User: The target is a protein related to scytalone dehydratase, from the Fusarium fujikuroi species complex.

Target sequence: MTFEIYIPDNLTFQDYIAVVQTARVWADGYDKKSEERILAALAPEVSVDYTLIVPAWGIKQYKAAEFAALWLSQEHLGLKPLLTQHLLAQPYFKKVTADEIVVEWQQLASHGRLQDDGESARDASAARINETSDGRSHMEHQFVRVGGLWKIARITPSLLYQTGDFMRIRRPAGDQ

Starting minibinder: MRVNLKLKGQKHLSPAVKEQMNDFATEAYKLDATPHEQVLYLMKNARDYLTKNVDLTKKEVENVVDEVKDSFVPQVFLFF

Structure prediction before any mutation:
Amino acid sequence: MTFEIYIPDNLTFQDYIAVVQTARVWADGYDKKSEERILAALAPEVSVDYTLIVPAWGIKQYKAAEFAALWLSQEHLGLKPLLTQHLLAQPYFKKVTADEIVVEWQQLASHGRLQDDGESARDASAARINETSDGRSHMEHQFVRVGGLWKIARITPSLLYQTGDFMRIRRPAGDQ
Amino acid sequence: MRVNLKLKGQKHLSPAVKEQMNDFATEAYKLDATPHEQVLYLMKNARDYLTKNVDLTKKEVENVVDEVKDSFVPQVFLFF
Repeated sequence: MTFEIYIPDNLTFQDYIAVVQTARVWADGYDKKSEERILAALAPEVSVDYTLIVPAWGIKQYKAAEFAALWLSQEHLGLKPLLTQHLLAQPYFKKVTADEIVVEWQQLASHGRLQDDGESARDASAARINETSDGRSHMEHQFVRVGGLWKIARITPSLLYQTGDFMRIRRPAGDQ
Repeated sequence: MRVNLKLKGQKHLSPAVKEQMNDFATEAYKLDATPHEQVLYLMKNARDYLTKNVDLTKKEVENVVDEVKDSFVPQVFLFF
């Protein structure tokens, strides 16, 4: 078998930019703890396909507001001492049609735990991180049209590997 | 470190049973295992405990296990 590199013949530059910008806003939603950004990137309903990382969970459906509230809660990415950066690398387009675009990203989900230091908590430029946990993944987005705009309707992670102690990173604020 | 599951649909379970579910979830987090293996560990131990120690029908046991499984997800996968 020979792998065929997909070269879409119907992808406009405007749609390319819209897709890239939307995915970046999604990632920024996590990193800037911004419900507004997450909602701007998502279709009204979004699915997360866990079958590649936790088959027992299958595909779960969320209203966009439920997704944003859950991911940004203090039990998840909204944990105050937790800083993150979700880097999305160059897109690989897997499908381009009038109504659907599928993109796979190389993703680094970087997580750092703020040192429990009162001075560091007050001044971001002096913040210290001595515990990290990173996930290396392929992150796939399915984009659909909503009111003429491309929005994310399905999110499919495929974890390559993880470093650090993610349980320890996510201990409650104040826990040592 | 302690995992505290939110089992809102299981108001009828005693605090002791809920704390045991938290114990299983905490043990699952400590496993040197994939996220999927951690979920399977949690489900098996929760099911075994509930079947043996709590007066529940088989359907009720599976309802608790499903909520335990679902509550564990957000706490495991901050990294995507």

Reply: All structures and binding effects here are model predictions, and none is an experimental finding.

User: The first round combines V39L and F80S in the binder. What happens?

Reply: Val39, in the second helix, rests against the target's Val54 and Trp57. The terminal Phe80 nestles among target Val48, Tyr50, Trp71, Met139 and Pro157, and its backbone hydrogen-bonds to His86. The variant ranks lower than the start, with no reliable placement on the target. Serine gives up a large nonpolar surface, a plausible cost, but either mutation could be responsible.

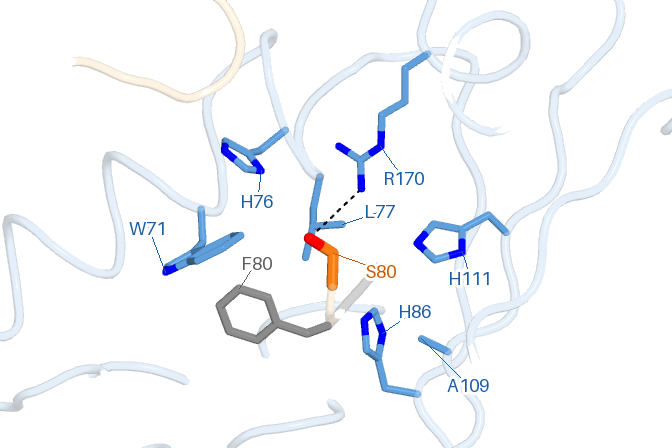
F80S near target Trp71, His86 and His111, with the old side chain gray, the new one orange and target residues blue. The close-ups each come from a single predicted structure, whose polar contacts are dashed; a bond that most other predictions lack is treated as absent in the text.

User: What about F79K, in the binder's tail?

Reply: Phe79 lies against the target's Leu159 and Gln162. With lysine, the modelled interaction gets weaker, and no convincing complex forms. In this arrangement, the ring's contact with Leu159 may be hard to replace.

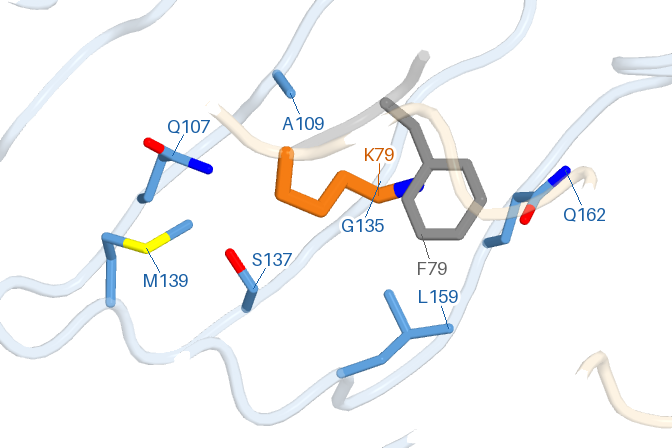
F79K laid onto the earlier design's pose, near target Leu159 and Gln162.

User: And V39F alone, where the binder meets target Val54 and Trp57?

Reply: This is expected to be a weaker binder, and its position is uncertain. Phenylalanine is nonpolar like valine but much bulkier, so space may be the limitation.

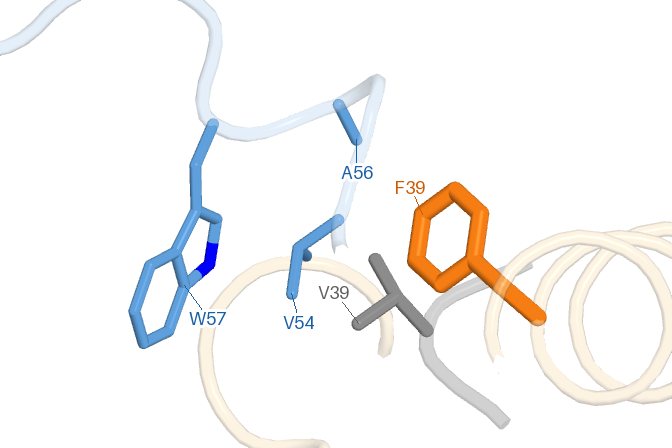
V39F beside target Val54, Ala56 and Trp57.

User: How does V39R do together with M43I?

Reply: Val39 has those same partners, while nearby Met43 only grazes the target's Ala56. The pair ranks lower and finds no dependable pose. Every replacement for Val39 so far is larger, which fits the idea of crowding, though M43I may contribute here.

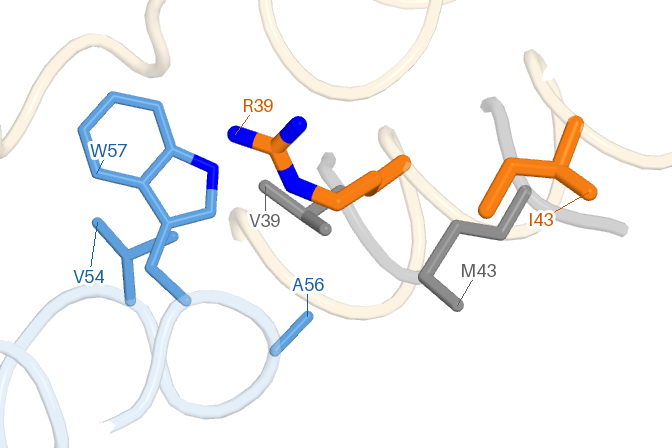
V39R and M43I near target Val54, Ala56 and Trp57.

User: Next come V73E and F77R, in the binder's third helix.

Reply: Val73 touches the target's Trp57, and Phe77 covers Ile53, Val54 and Trp57. The ranking is about level, so the start remains the current lead. Glu73 still touches Trp57, hydrogen-bonds to target Tyr50 and Tyr62, and forms a salt bridge with Lys60. Arg77 moves against target Leu70, Trp71 and His76. The new contacts may simply offset the lost aromatic packing.

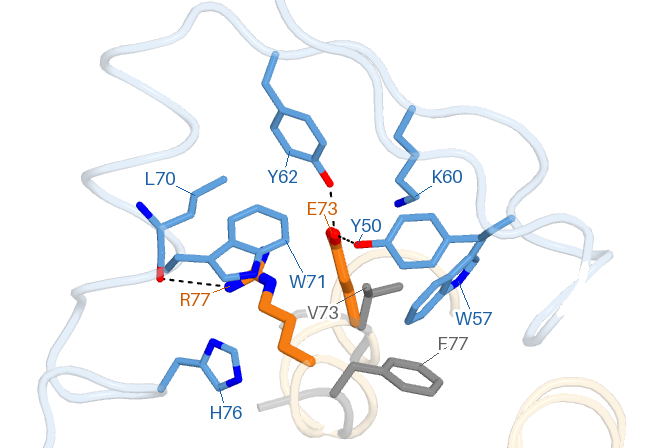
F77R and V73E with target Tyr50, Trp57, Lys60, Tyr62, Trp71 and His76.

User: What do H36F and F77M do?

Reply: The binder's His36, in the second helix, sits against target Val54, Pro55 and Ala56, next to the patch Phe77 covers. The modelled interaction is essentially unchanged, and neither mutation is kept. The binder shifts, leaving Phe36 without a steady partner and Met77 touching only target Ile53. A new hydrogen bond from binder Tyr29 to target Asp165 may help make up for the losses.

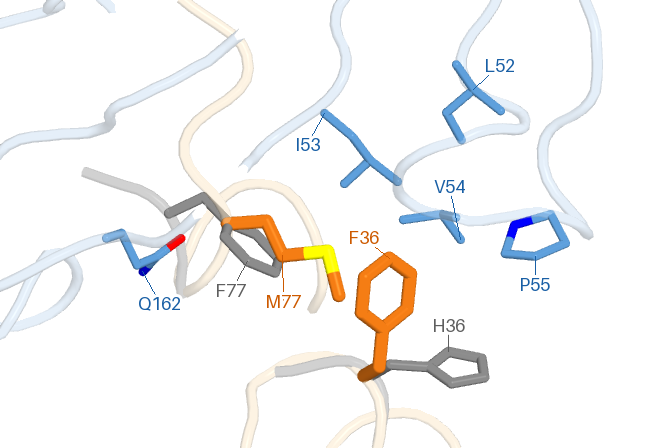
F77M and H36F near target Ile53, Val54 and Pro55, with the old binder laid onto the new pose.

User: How does P74K fare?

Reply: Pro74, in the third helix, has no lasting contact with the target. The mutant ranks far higher and becomes the current lead. The pose shifts, and Lys74 lies against target Trp57, Leu70 and His76. Binder Tyr29 and Asp70 gain hydrogen bonds to target Asp165 and Trp57, respectively, while Lys6 loses its salt bridge with target Glu75. Lysine's long hydrocarbon stem suits these largely nonpolar partners, and removing proline may also let the helix settle differently.

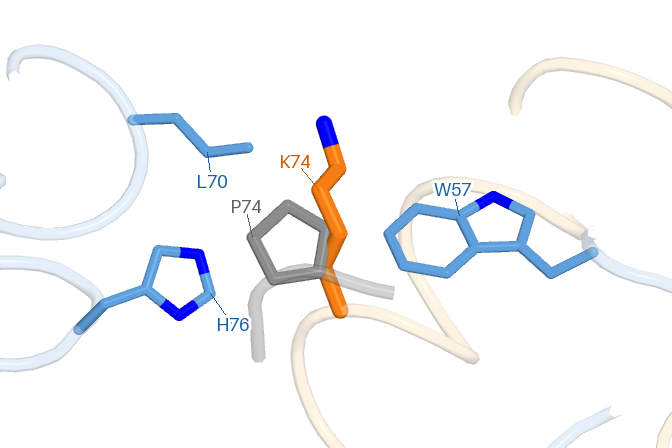
P74K with target Trp57, Leu70 and His76.

User: With Lys74 in place, what about M1W and V73W?

Reply: The binder's Met1 leans on target Met167 and Arg168, and Val73 now touches both Val54 and Trp57. The predicted interaction gets much weaker, with no trustworthy pose. Two large rings may be hard to accommodate, but their effects cannot be separated.

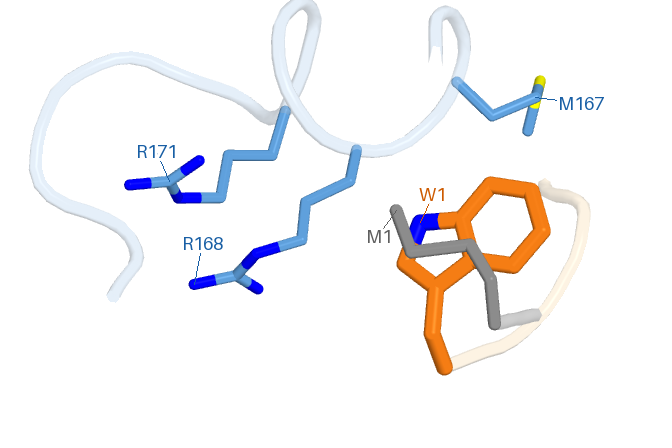
M1W laid onto the earlier design's pose, near target Met167, Arg168 and Arg171.

User: And M1L with K6R?

Reply: Met1 has the contacts just described, and Lys6, in the same binder loop, only brushes target Glu75. This variant falls far below the current lead and has no clear placement. Both substitutions are conservative, and the contacts offer no explanation.

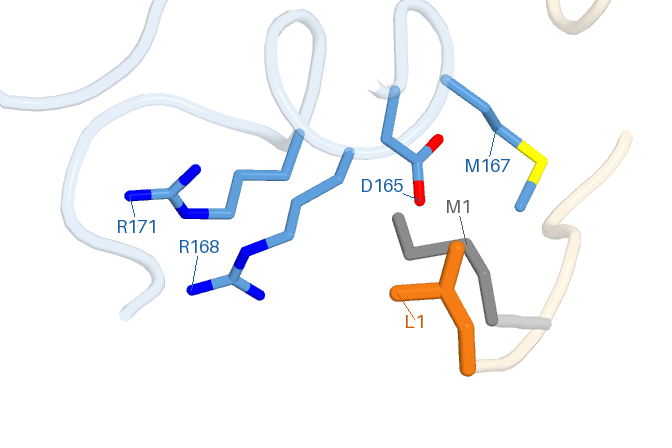
M1L near target Asp165, Met167 and Arg168.

User: What does K69P do in the third helix?

Reply: Lys69 makes only glancing contact with the target's Ala56. The mutant is expected to be a much weaker binder, and no reliable complex emerges. Proline lacks the backbone hydrogen a helix needs, so it probably distorts the segment carrying the binder's Asp70, Val73 and Lys74.

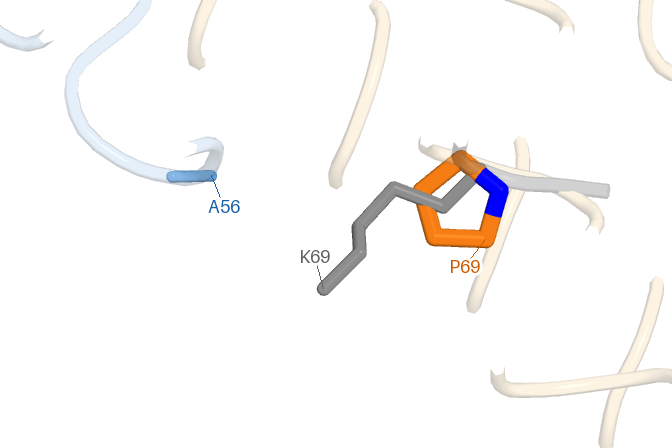
K69P laid onto the earlier design's pose, beside target Ala56.

User: How about Q75W, further along that helix?

Reply: Gln75 makes a backbone hydrogen bond to the target's Arg170. Tryptophan ranks lower. It keeps that bond and adds packing against target Met167, so the contacts do not account for the drop.

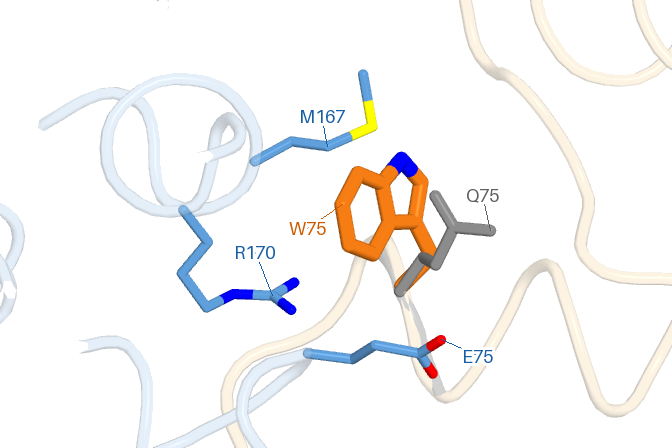
Q75W with target Glu75, Met167 and Arg170.

User: The next round is F79M. What is Phe79 touching now?

Reply: In the current lead it occupies a nonpolar cluster of target Tyr50, Ile53, Val54, Trp57 and Trp71. With methionine, the modelled interaction weakens sharply and the pose becomes uncertain. Being nonpolar is apparently not enough to hold this site.

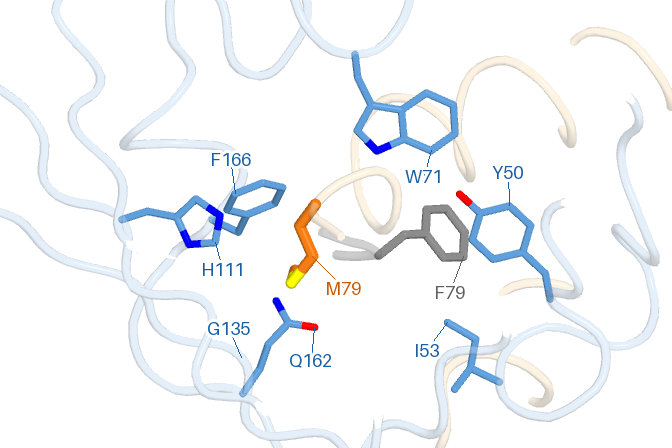
F79M near target Tyr50, Ile53, Trp71 and Phe166.

User: And F79L, in that same cluster?

Reply: It ranks about the same as the current lead and is not carried forward. Leu79 retains all the ring's target partners except Val54, and binder His36 gains a hydrogen bond to the backbone of target Ala56. Branched leucine may stand in for the ring better than flexible methionine does.

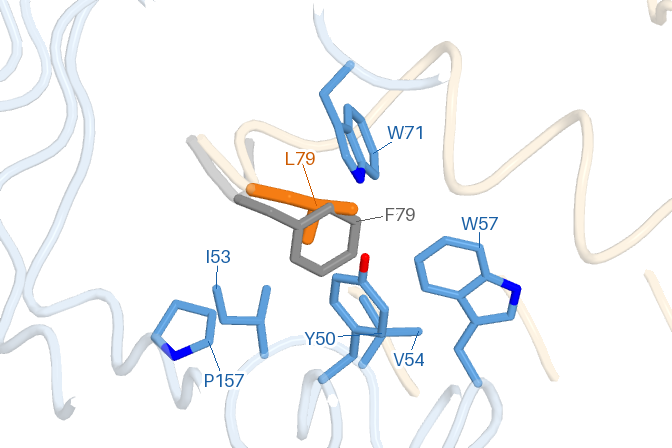
F79L among target Tyr50, Ile53, Trp57 and Trp71.

User: What happens with R2Y?

Reply: Arg2, in the binder's opening loop, has only marginal contact with target Met167. The mutant ranks far lower, without a credible pose. So little contact cannot explain this, although the lost charge could matter to the binder's own structure.

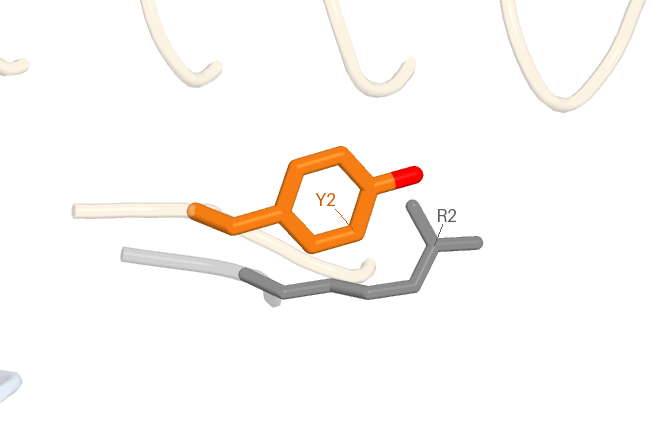
R2Y, with no target residue close enough to be drawn.

User: What about K6R on its own?

Reply: Lys6 just skims the target's Glu75. Arginine is expected to give a far weaker binder, again with no settled placement. The charge is preserved and the cause is unclear, but K6R alone could account for the earlier drop with M1L.

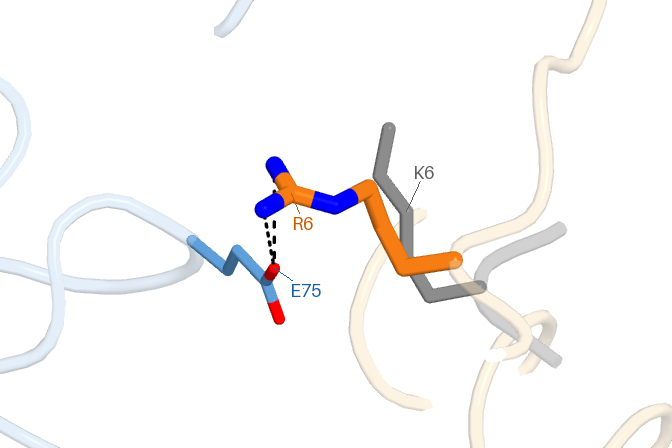
K6R near target Glu75.

User: How does F79K do on the current lead?

Reply: Here it replaces a ring sitting among target Tyr50, Ile53, Val54, Trp57 and Trp71. The modelled interaction gets stronger, and this design becomes the current lead. The pose shifts again: Lys79 lies along target His111 and Phe166, hydrogen-bonds to Gln162 and makes a backbone bond to His86. Binder Tyr29 adds bonds to the backbone of target Phe166 and Met167.

Lysine's nonpolar stem and polar tip seem suited to this mixed site. The same mutation ranks lower on the starting design, so its benefit depends on P74K, perhaps through a repositioned tail.

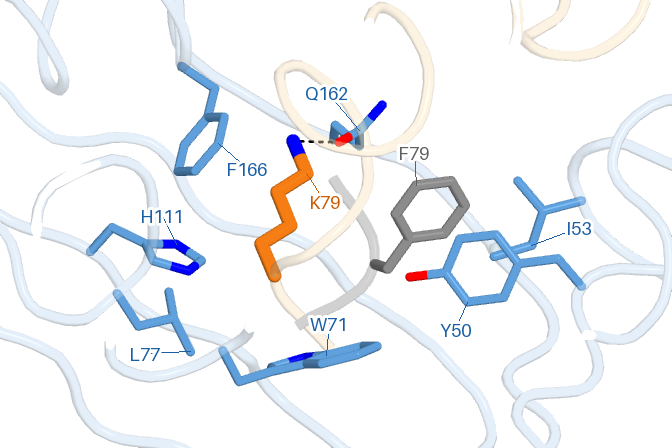
F79K with target His111, Gln162 and Phe166.

User: With both lysines in place, what does F80I do?

Reply: Phe80 now contacts target Ile53, Ser137, Pro157 and Leu159, with a backbone hydrogen bond to Tyr30. Isoleucine ranks much lower. It settles elsewhere, among target Trp26, Tyr30, Phe67, Trp71 and His86, and binder Tyr29 loses its packing on target Asp165 and its bonds to the Phe166 and Met167 backbone. A ring may be needed to hold the tail in a position compatible with those contacts.

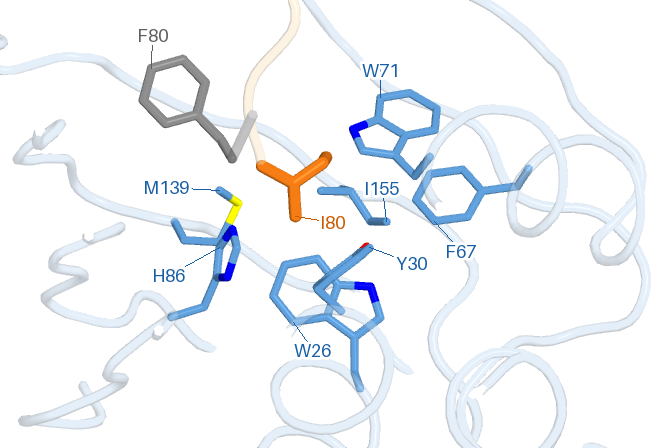
F80I among target Trp26, Tyr30, Phe67, Trp71 and His86.

User: And M1G with F80Y?

Reply: Met1 rests on target Met167 and Arg168, and Phe80 occupies the site by Pro157 and Leu159. The pair is expected to be a stronger binder and takes over as the current lead. Tyr80 keeps all of phenylalanine's contacts, Gly1 makes a backbone hydrogen bond to target Asp165, and binder His36 gains a backbone-to-backbone bond with target Ile53. Glycine may let the chain end approach more closely while tyrosine preserves the ring, but neither can be credited alone.

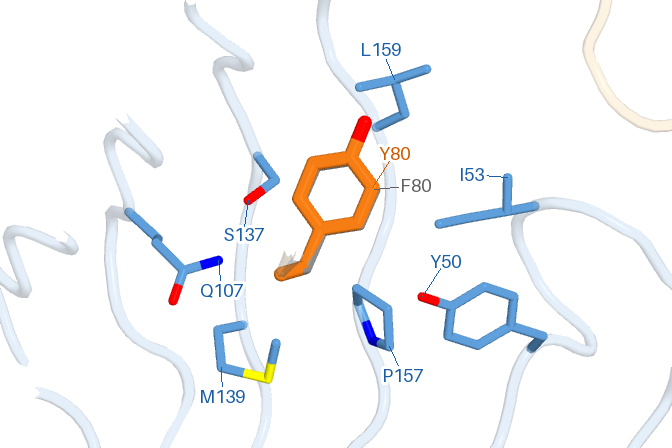
F80Y with target Ile53, Ser137, Pro157 and Leu159.

User: Which design is best overall?

Reply: The one carrying M1G, P74K, F79K and F80Y. It ranks far higher than the start, and its interface is predicted with confidence.

Final sequence: GRVNLKLKGQKHLSPAVKEQMNDFATEAYKLDATPHEQVLYLMKNARDYLTKNVDLTKKEVENVVDEVKDSFVKQVFLKY

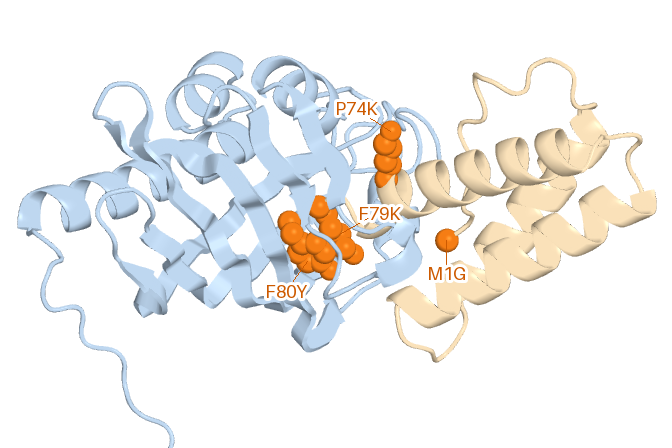
The whole final complex, with the target pale blue, the binder pale orange and side chains that differ from the start as orange spheres.

User: What does this target want from a binder?

Reply: The predictions favor a tail with an aromatic ring at position 80, against target Ile53, Pro157 and Leu159. Beside it, they favor lysine at 79, reaching target His111, Gln162 and Phe166, provided Lys74 is present. Binder Leu78 supplies nonpolar packing against target Tyr50, Trp57, Leu70 and Trp71.

In the third helix, they favor lysine over proline at 74, joining Val73 and the hydrogen-bonding Asp70 around target Trp57. The second helix contributes a compact Val39 against target Val54, and His36 along Ile53, Pro55 and Ala56. Binder Tyr29 and the Gly1 backbone provide hydrogen bonds to the target stretch from Asp165 to Met167, though Tyr29, like Leu78, is never varied.

The predictions argue against larger side chains at binder position 39, proline at 69, tryptophan at 75, methionine at 79 and isoleucine at 80. They also favor keeping Arg2 and Lys6, even though both make little contact with the target.